# Substitutions in a minibinder against a YdhG-like protein

The target was a bacterial YdhG-like domain-containing protein.

Target sequence: MYEPKTKPTAVSVESYLAAIESDERRADCEALTAMMSKIAGAPARMWGTSIVGFGSYHYKYDSGHEGDACEVGFSSRKGDISIYLMPGYDEPQVQELLAQLGKHRTGKACLYVKRLRDVQVPVLESLVQHSVNEVRRRYPGH

Starting binder sequence: SLLKILEKKGSLTEDEFFKYAEQFEKEFEKAQKNAKSKKERKAVREEAQKAFDKLADFSKQLGKGLPHAINIQELLEEAADADAD

The predicted pose of the binder on its target:
Amino acid sequence: MYEPKTKPTAVSVESYLAAIESDERRADCEALTAMMSKIAGAPARMWGTSIVGFGSYHYKYDSGHEGDACEVGFSSRKGDISIYLMPGYDEPQVQELLAQLGKHRTGKACLYVKRLRDVQVPVLESLVQHSVNEVRRRYPGH
Amino acid sequence: SLLKILEKKGSLTEDEFFKYAEQFEKEFEKAQKNAKSKKERKAVREEAQKAFDKLADFSKQLGKGLPHAINIQELLEEAADADAD
């Protein structure tokens, strides 16, 4: 049976953040931690080896596959910060926010930013809030 | 190859999606391990990204959110980080 690799762990978020060598990257990740914790109403936890995640939900597919996931999160990568949001980037509301965000890239499952100073932080907060709202709409048993 | 299989599919059942997601992870990890250079690992990641994009599109069709897409995208990002050193 397929099992997801991203699960909550006992690894300290504080240790993860302290290991970030760049002072600028660490400060950005600390700001993201505060932002996402406030929006999700949940403390930071490590998920897998490198995802700082906030909140949780249980998913169960009709096939019987199931597991837990964080509602939003981020990971400090070598080139940039990966921000994990509920996909739906084609939605006009999300497209409007992305157009206002500043420097970024999008993939199928996440948003990439190099520095928080490159983006409009209130717009990013709106994107994070929208993602949390969508997860809770789709998985209301939390 | 997995990409060619996925290109021929118009849709996946949930069981097919999870089967191909597991196959993707195994094939990617094997191909990364067997690559002999940074250039070869980059080519492996680029091919894998195409297959991942197909799987992510199918996951949207299933309407259940994307926790597996995040797992798979994380594998690609971890491999890219390893080459940046």

All structures and rankings here came from computed predictions, not from laboratory measurements.

## Step 1: E22→D

E22→D, in the binder's second helix, ranked about level with the starting design, which remained the running best. The glutamate had only grazed target Y2, and the shorter aspartate made no steady contact. Binder E25 also lost its hydrogen bond to that tyrosine, at no evident cost.

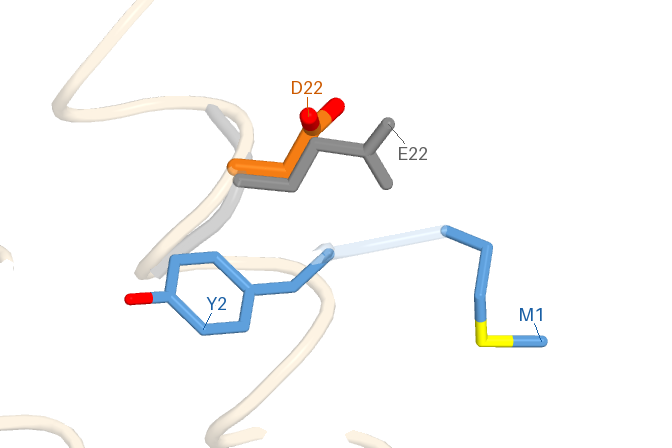
E22→D near target M1 and Y2, with the old side chain gray, the new one orange and target residues blue. Dashes in these pictures mark polar contacts in a single prediction; the discussion ignores those that don't recur across predictions.

## Step 2: K64→L

The loop substitution K64→L ranked higher and became the running best. Both side chains lay against target Y61, but the position's backbone hydrogen bond switched from target Y139 to Y61. Nearby, binder L66 gained a backbone-to-backbone hydrogen bond with target M86. An uncharged leucine may have suited the aromatic ring better and helped the loop settle.

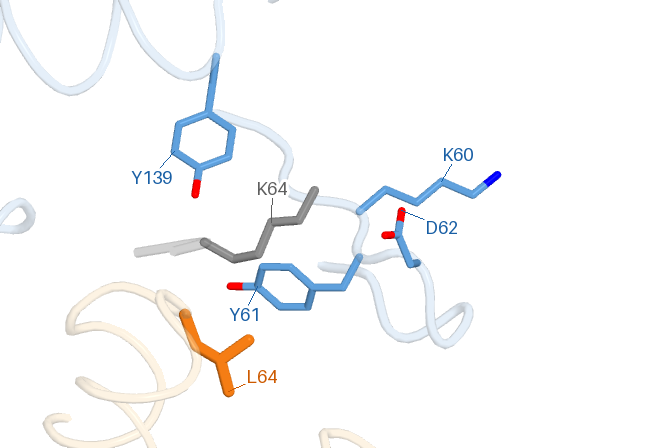
K64→L with target K60, Y61, D62 and Y139.

## Step 3: F18→H + E22→T

Together, F18→H + E22→T in helix 2 ranked lower. Histidine kept phenylalanine's contacts with target Y2, Y61 and H65, and position 22 stayed peripheral, but binder L66 lost its backbone bond to target M86. A polar ring may fit this aromatic patch less well, although neither substitution was tested alone.

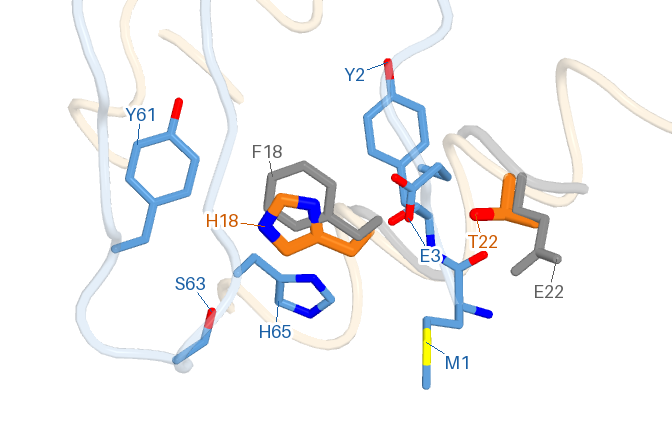
F18→H + E22→T with target residues including Y2, Y61 and H65.

## Step 4: H68→M + D81→Q

H68→M + D81→Q, both in helix 4, left the ranking essentially unchanged. Methionine gave up histidine's hydrogen bond to target Y61, stayed against Y59 and reached Y2 and P4. Glutamine lost aspartate's salt bridge to target R77 and its hydrogen bond to the K78 backbone. New nonpolar contact may have offset the polar losses; the pair was not kept.

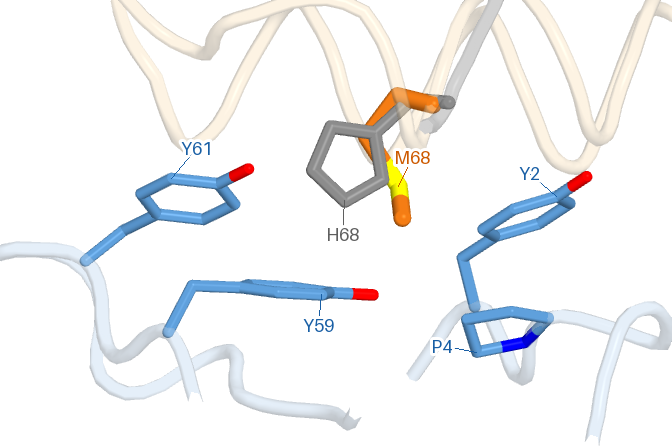
H68→M among target Y2, P4, Y59 and Y61.

## Step 5: E22→D

Tried with L64 now in the binder, E22→D again ranked about the same and was set aside. Its faint contact with target Y2 disappeared as before, suggesting that it mattered little.

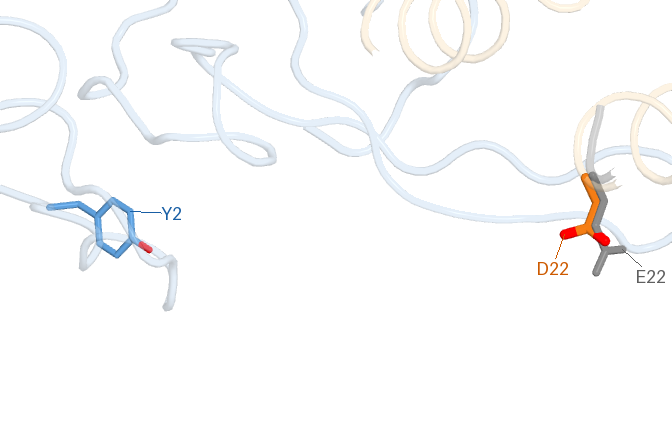
E22→D beside target Y2.

## Step 6: I72→L

With I72→L in helix 4, the design ranked higher and took over as the running best. Both isomers merely brushed target Y2, and binder N71 lost a contact with target P4, so the contacts do not explain the gain. Leucine's greater preference for helices is one possible reason.

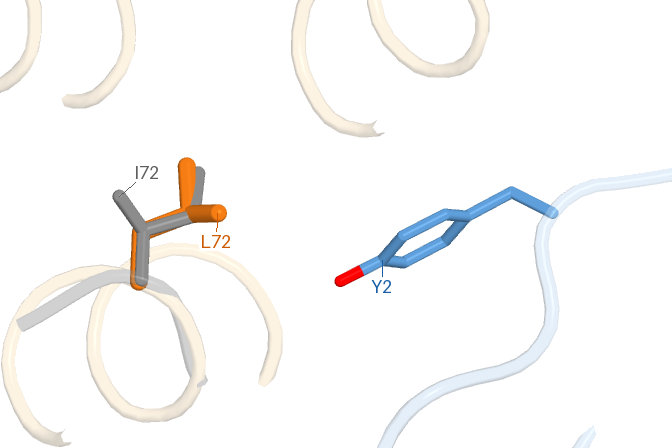
I72→L next to target Y2.

## Step 7: I70→A

I70→A, also in helix 4, ranked far lower. Isoleucine had nestled against target Y84 and M86, whereas alanine reached only Y84. Cutting the side chain back to a methyl group probably left this hydrophobic patch poorly filled.

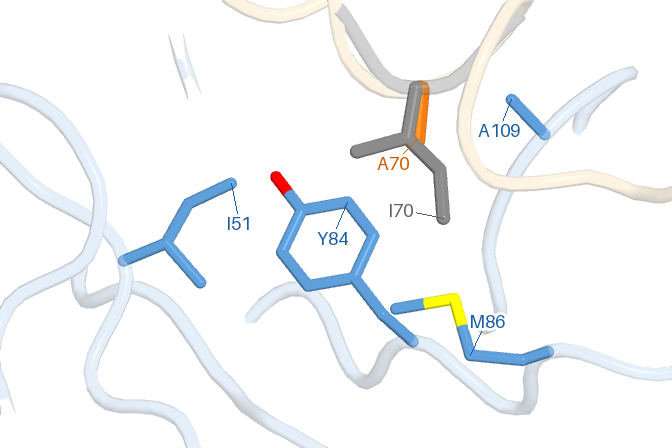
I70→A facing target I51, Y84, M86 and A109.

## Step 8: E78→Y

E78→Y made no real difference to the ranking and was not kept. This helix 4 position traded a hydrogen bond to target T49 for packing against the same residue, while binder E74 gained a hydrogen bond to the target's S50 backbone. The exchange appeared roughly even.

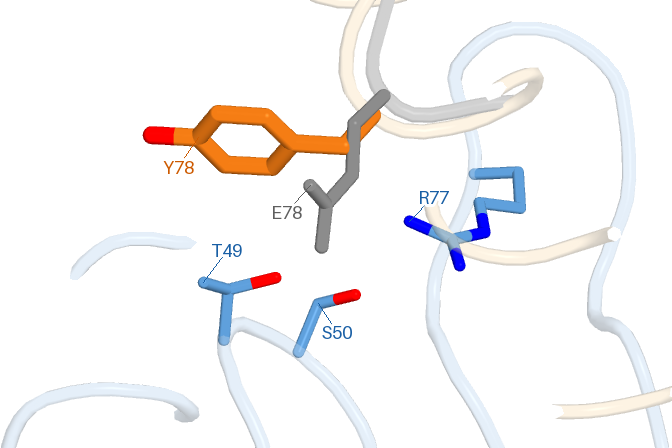
E78→Y near target T49, S50 and R77.

## Step 9: F52→H

F52→H in helix 3 ranked higher and joined the running best. Phenylalanine had leaned on target K108, while histidine only skimmed target A109. Elsewhere, binder D57 gained contact with target K108, binder Q73 met target C110, and binder E77 hydrogen-bonded to target Y112. Removing the larger ring may have let helices 3 and 4 sit better on the target.

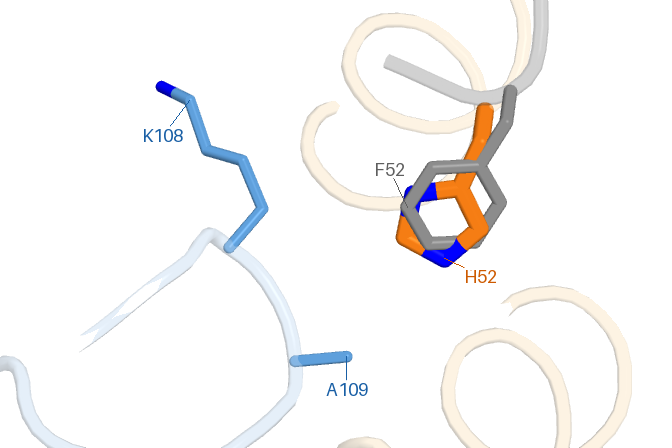
F52→H beside target K108 and A109.

## Step 10: H68→Y

The H68→Y variant ranked lower. Tyrosine kept the contacts with target Y59 and Y61 and added Y2 and P4, but histidine's hydrogen bond to Y61 vanished, as did the backbone bond between binder L66 and target M86. The methionine variant in step 4 had lost both bonds without falling, so tyrosine's rigid bulk may have been the greater problem.

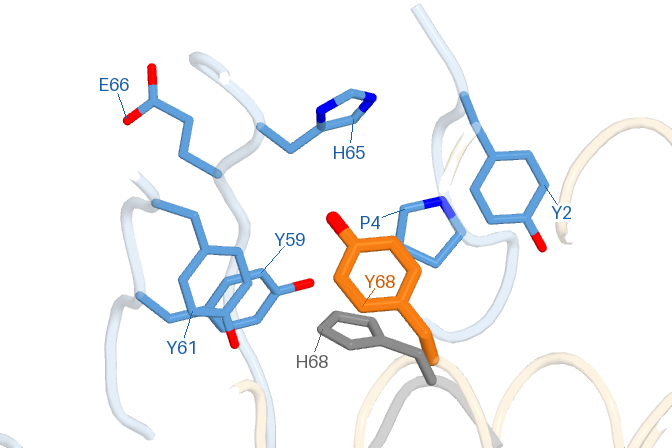
H68→Y with target residues including Y2, P4, Y59 and Y61.

## Step 11: H52→E

H52→E ranked on a par with the running best, so histidine stayed. Glutamate made the same glancing contact with target A109. That tolerance suggests step 9 owed more to removing phenylalanine than to anything particular about histidine.

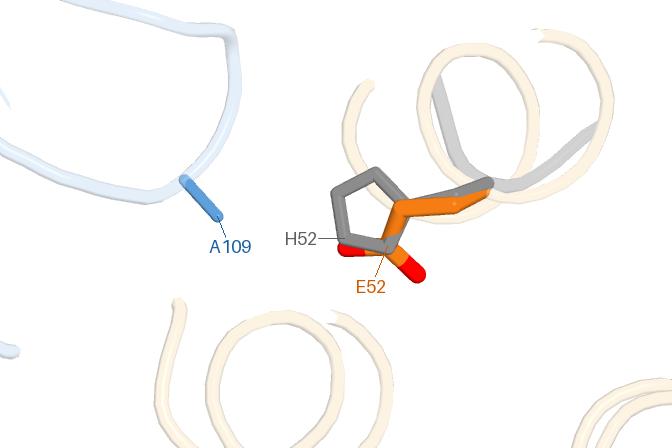
H52→E near target A109.

## Step 12: D15→Q + A56→Q

The combination D15→Q + A56→Q ranked far lower. In helix 2, aspartate's hydrogen bond to target H65 gave way to a faint contact with target S63. In helix 3, glutamine lay against target K108, as alanine had. Binder L66 also shifted, losing its backbone bond to target M86 and its contacts with G88 and Y89, and meeting target Y57 and L85 instead. The missing H65 bond, crowding at position 56, or both could have been responsible.

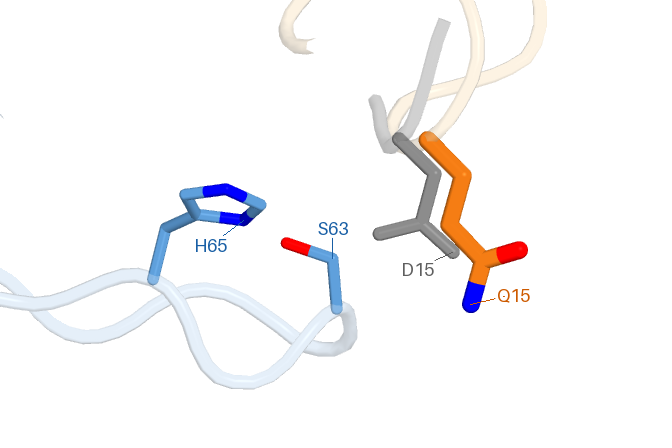
D15→Q with target S63 and H65.

## Step 13: E14→W + K33→A

E14→W + K33→A, both in helix 2, ranked lower. Tryptophan stayed against target Y61 but lost glutamate's hydrogen bonds to the side chain and backbone of target S63. The bonds from binder D15 to target H65 and from binder L66 to target M86 went too. Position 33 had no steady contact either way, making E14→W the likelier cause, though an unproven one.

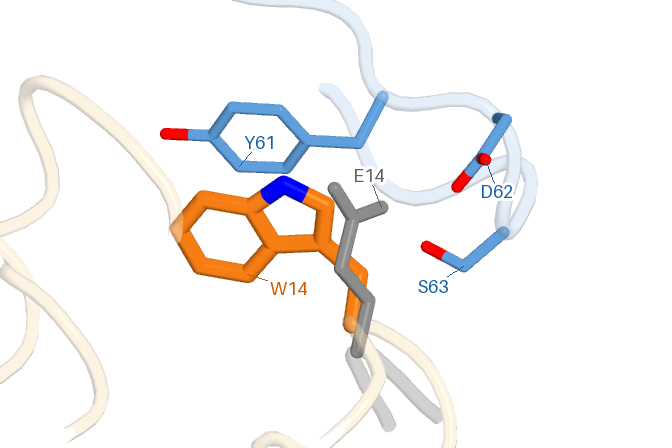
E14→W alongside target Y61, D62 and S63.

## Step 14: N71→F

The ranking held steady with N71→F in helix 4, and the running best kept its asparagine. Phenylalanine preserved the contact with target T6 and extended to I51 and A69. Touching more of the target was not enough here, for reasons the contacts leave unclear.

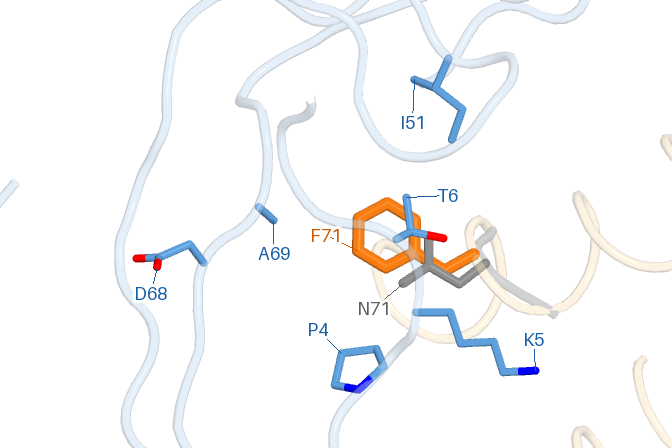
N71→F with target residues including T6, I51 and A69.

## Step 15: L75→Y

L75→Y, one helical turn farther along, ranked about the same and was not carried forward. Tyrosine rested against target K5, which leucine had scarcely reached. Binder N71 gained hydrogen bonds to target Y2 and the K5 backbone, while binder E74 lost its bond to target S50, perhaps balancing the gains.

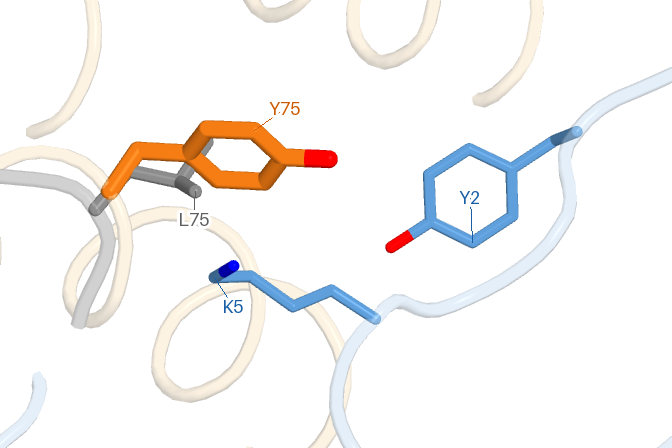
L75→Y near target Y2 and K5.

## Step 16: E29→L + E74→V

E29→L + E74→V ranked higher and became the running best. Position 29 in helix 2 had no steady target contact before or after. In helix 4, E74 had touched target I51, hydrogen-bonded to S50 and formed a salt bridge with R77; valine instead sat against target I51 and Y84. Binder E77 picked up a salt bridge to target R77, a hydrogen bond to S82 and packing against Y112.

A compact nonpolar side chain plausibly suited this patch while the neighboring glutamate took over the charge pairing. Still, the substitutions came together, so neither can take the credit alone.

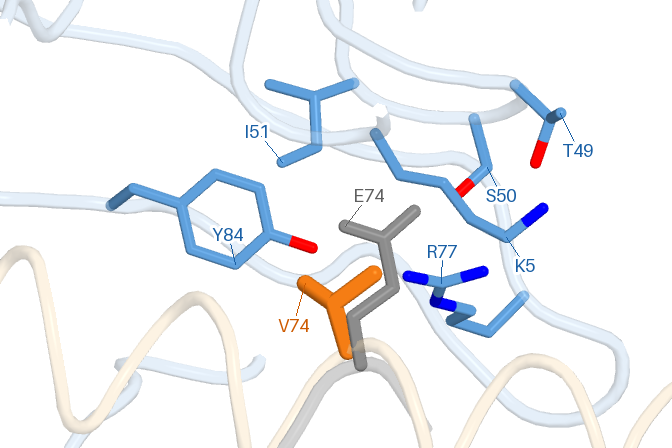
E74→V with target residues including S50, I51, R77 and Y84.

## Step 17: K60→W

K60→W in helix 3 ranked lower. Lysine had donated a hydrogen bond to the backbone of target K108, whereas tryptophan lay against target D90 and hydrogen-bonded there. The new partner apparently did not make up for the old one, or the large ring was harder to accommodate.

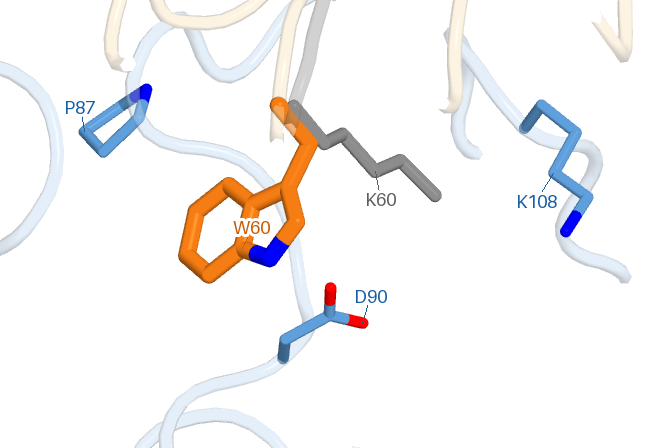
K60→W among target P87, D90 and K108.

## Step 18: Q73→W

Q73→W in helix 4 ranked level with the running best and was not kept. Glutamine's contact with target C110 gave way to contact with A109 and a hydrogen bond to Y112. Binder E77 lost its own bond to that tyrosine and gained one to target Y84, so the substitution seemed mostly to reshuffle partners.

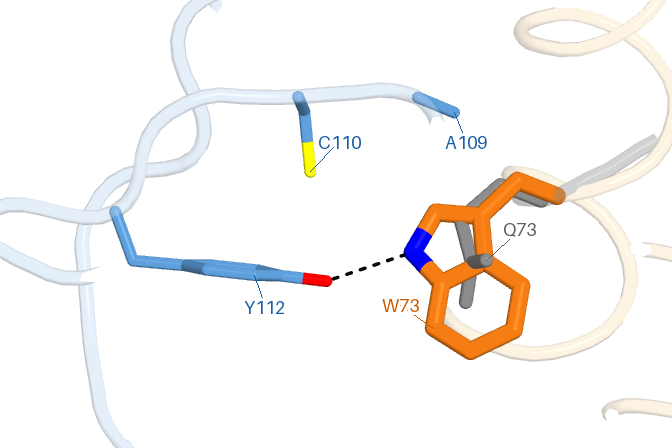
Q73→W beside target A109, C110 and Y112.

## The design with E29→L + F52→H + K64→L + I72→L + E74→V

The overall best was the design from step 16. It ranked far higher than the start, and its interface was predicted with confidence.

Final binder sequence: SLLKILEKKGSLTEDEFFKYAEQFEKEFLKAQKNAKSKKERKAVREEAQKAHDKLADFSKQLGLGLPHAINLQVLLEEAADADAD

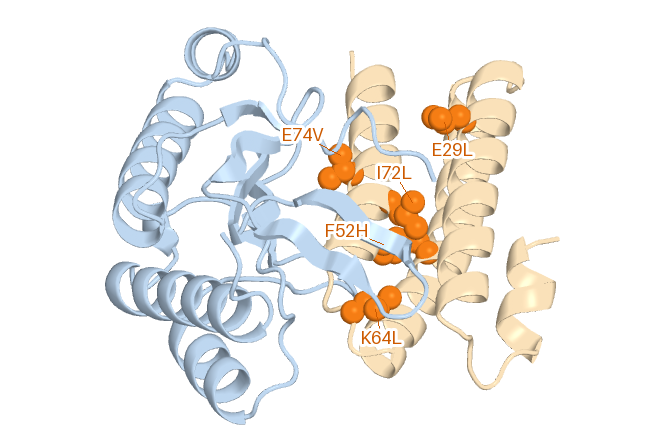
The final complex, with the target pale blue, the binder pale orange and side chains that differ from the start as orange spheres.

## What this target wants from a binder

The predictions favored a nonpolar center of moderately sized side chains. Binder I70 covered target Y84, M86 and A109, and shrinking it to alanine was the costliest single substitution. Binder V74 sat beside it on target I51 and Y84, while binder L64 met target Y61. Binder L66 paired its backbone with target M86, a bond missing from several lower-ranked variants but also from one that held level.

Around that center, the favored design matched the target's polar and aromatic groups. Binder E14, D15 and H68 hydrogen-bonded to target S63, H65 and Y61, respectively, with binder F18 against the latter two rings. Binder D57, E77, D81 and D85 supplied negative charge for target K108, R77 and K78, and binder K60 reached the target's K108 backbone. At the binder's margins, the predictions preferred a polar residue to phenylalanine at 52, and leucine to isoleucine at 72.

The rankings argued against tyrosine at binder position 68 and tryptophan at 60 and, less certainly because the changes were paired, against disturbing E14, D15, F18 or the small A56. Large aromatics at binder positions 71, 73, 75 and 78 were tolerated but brought no predicted benefit.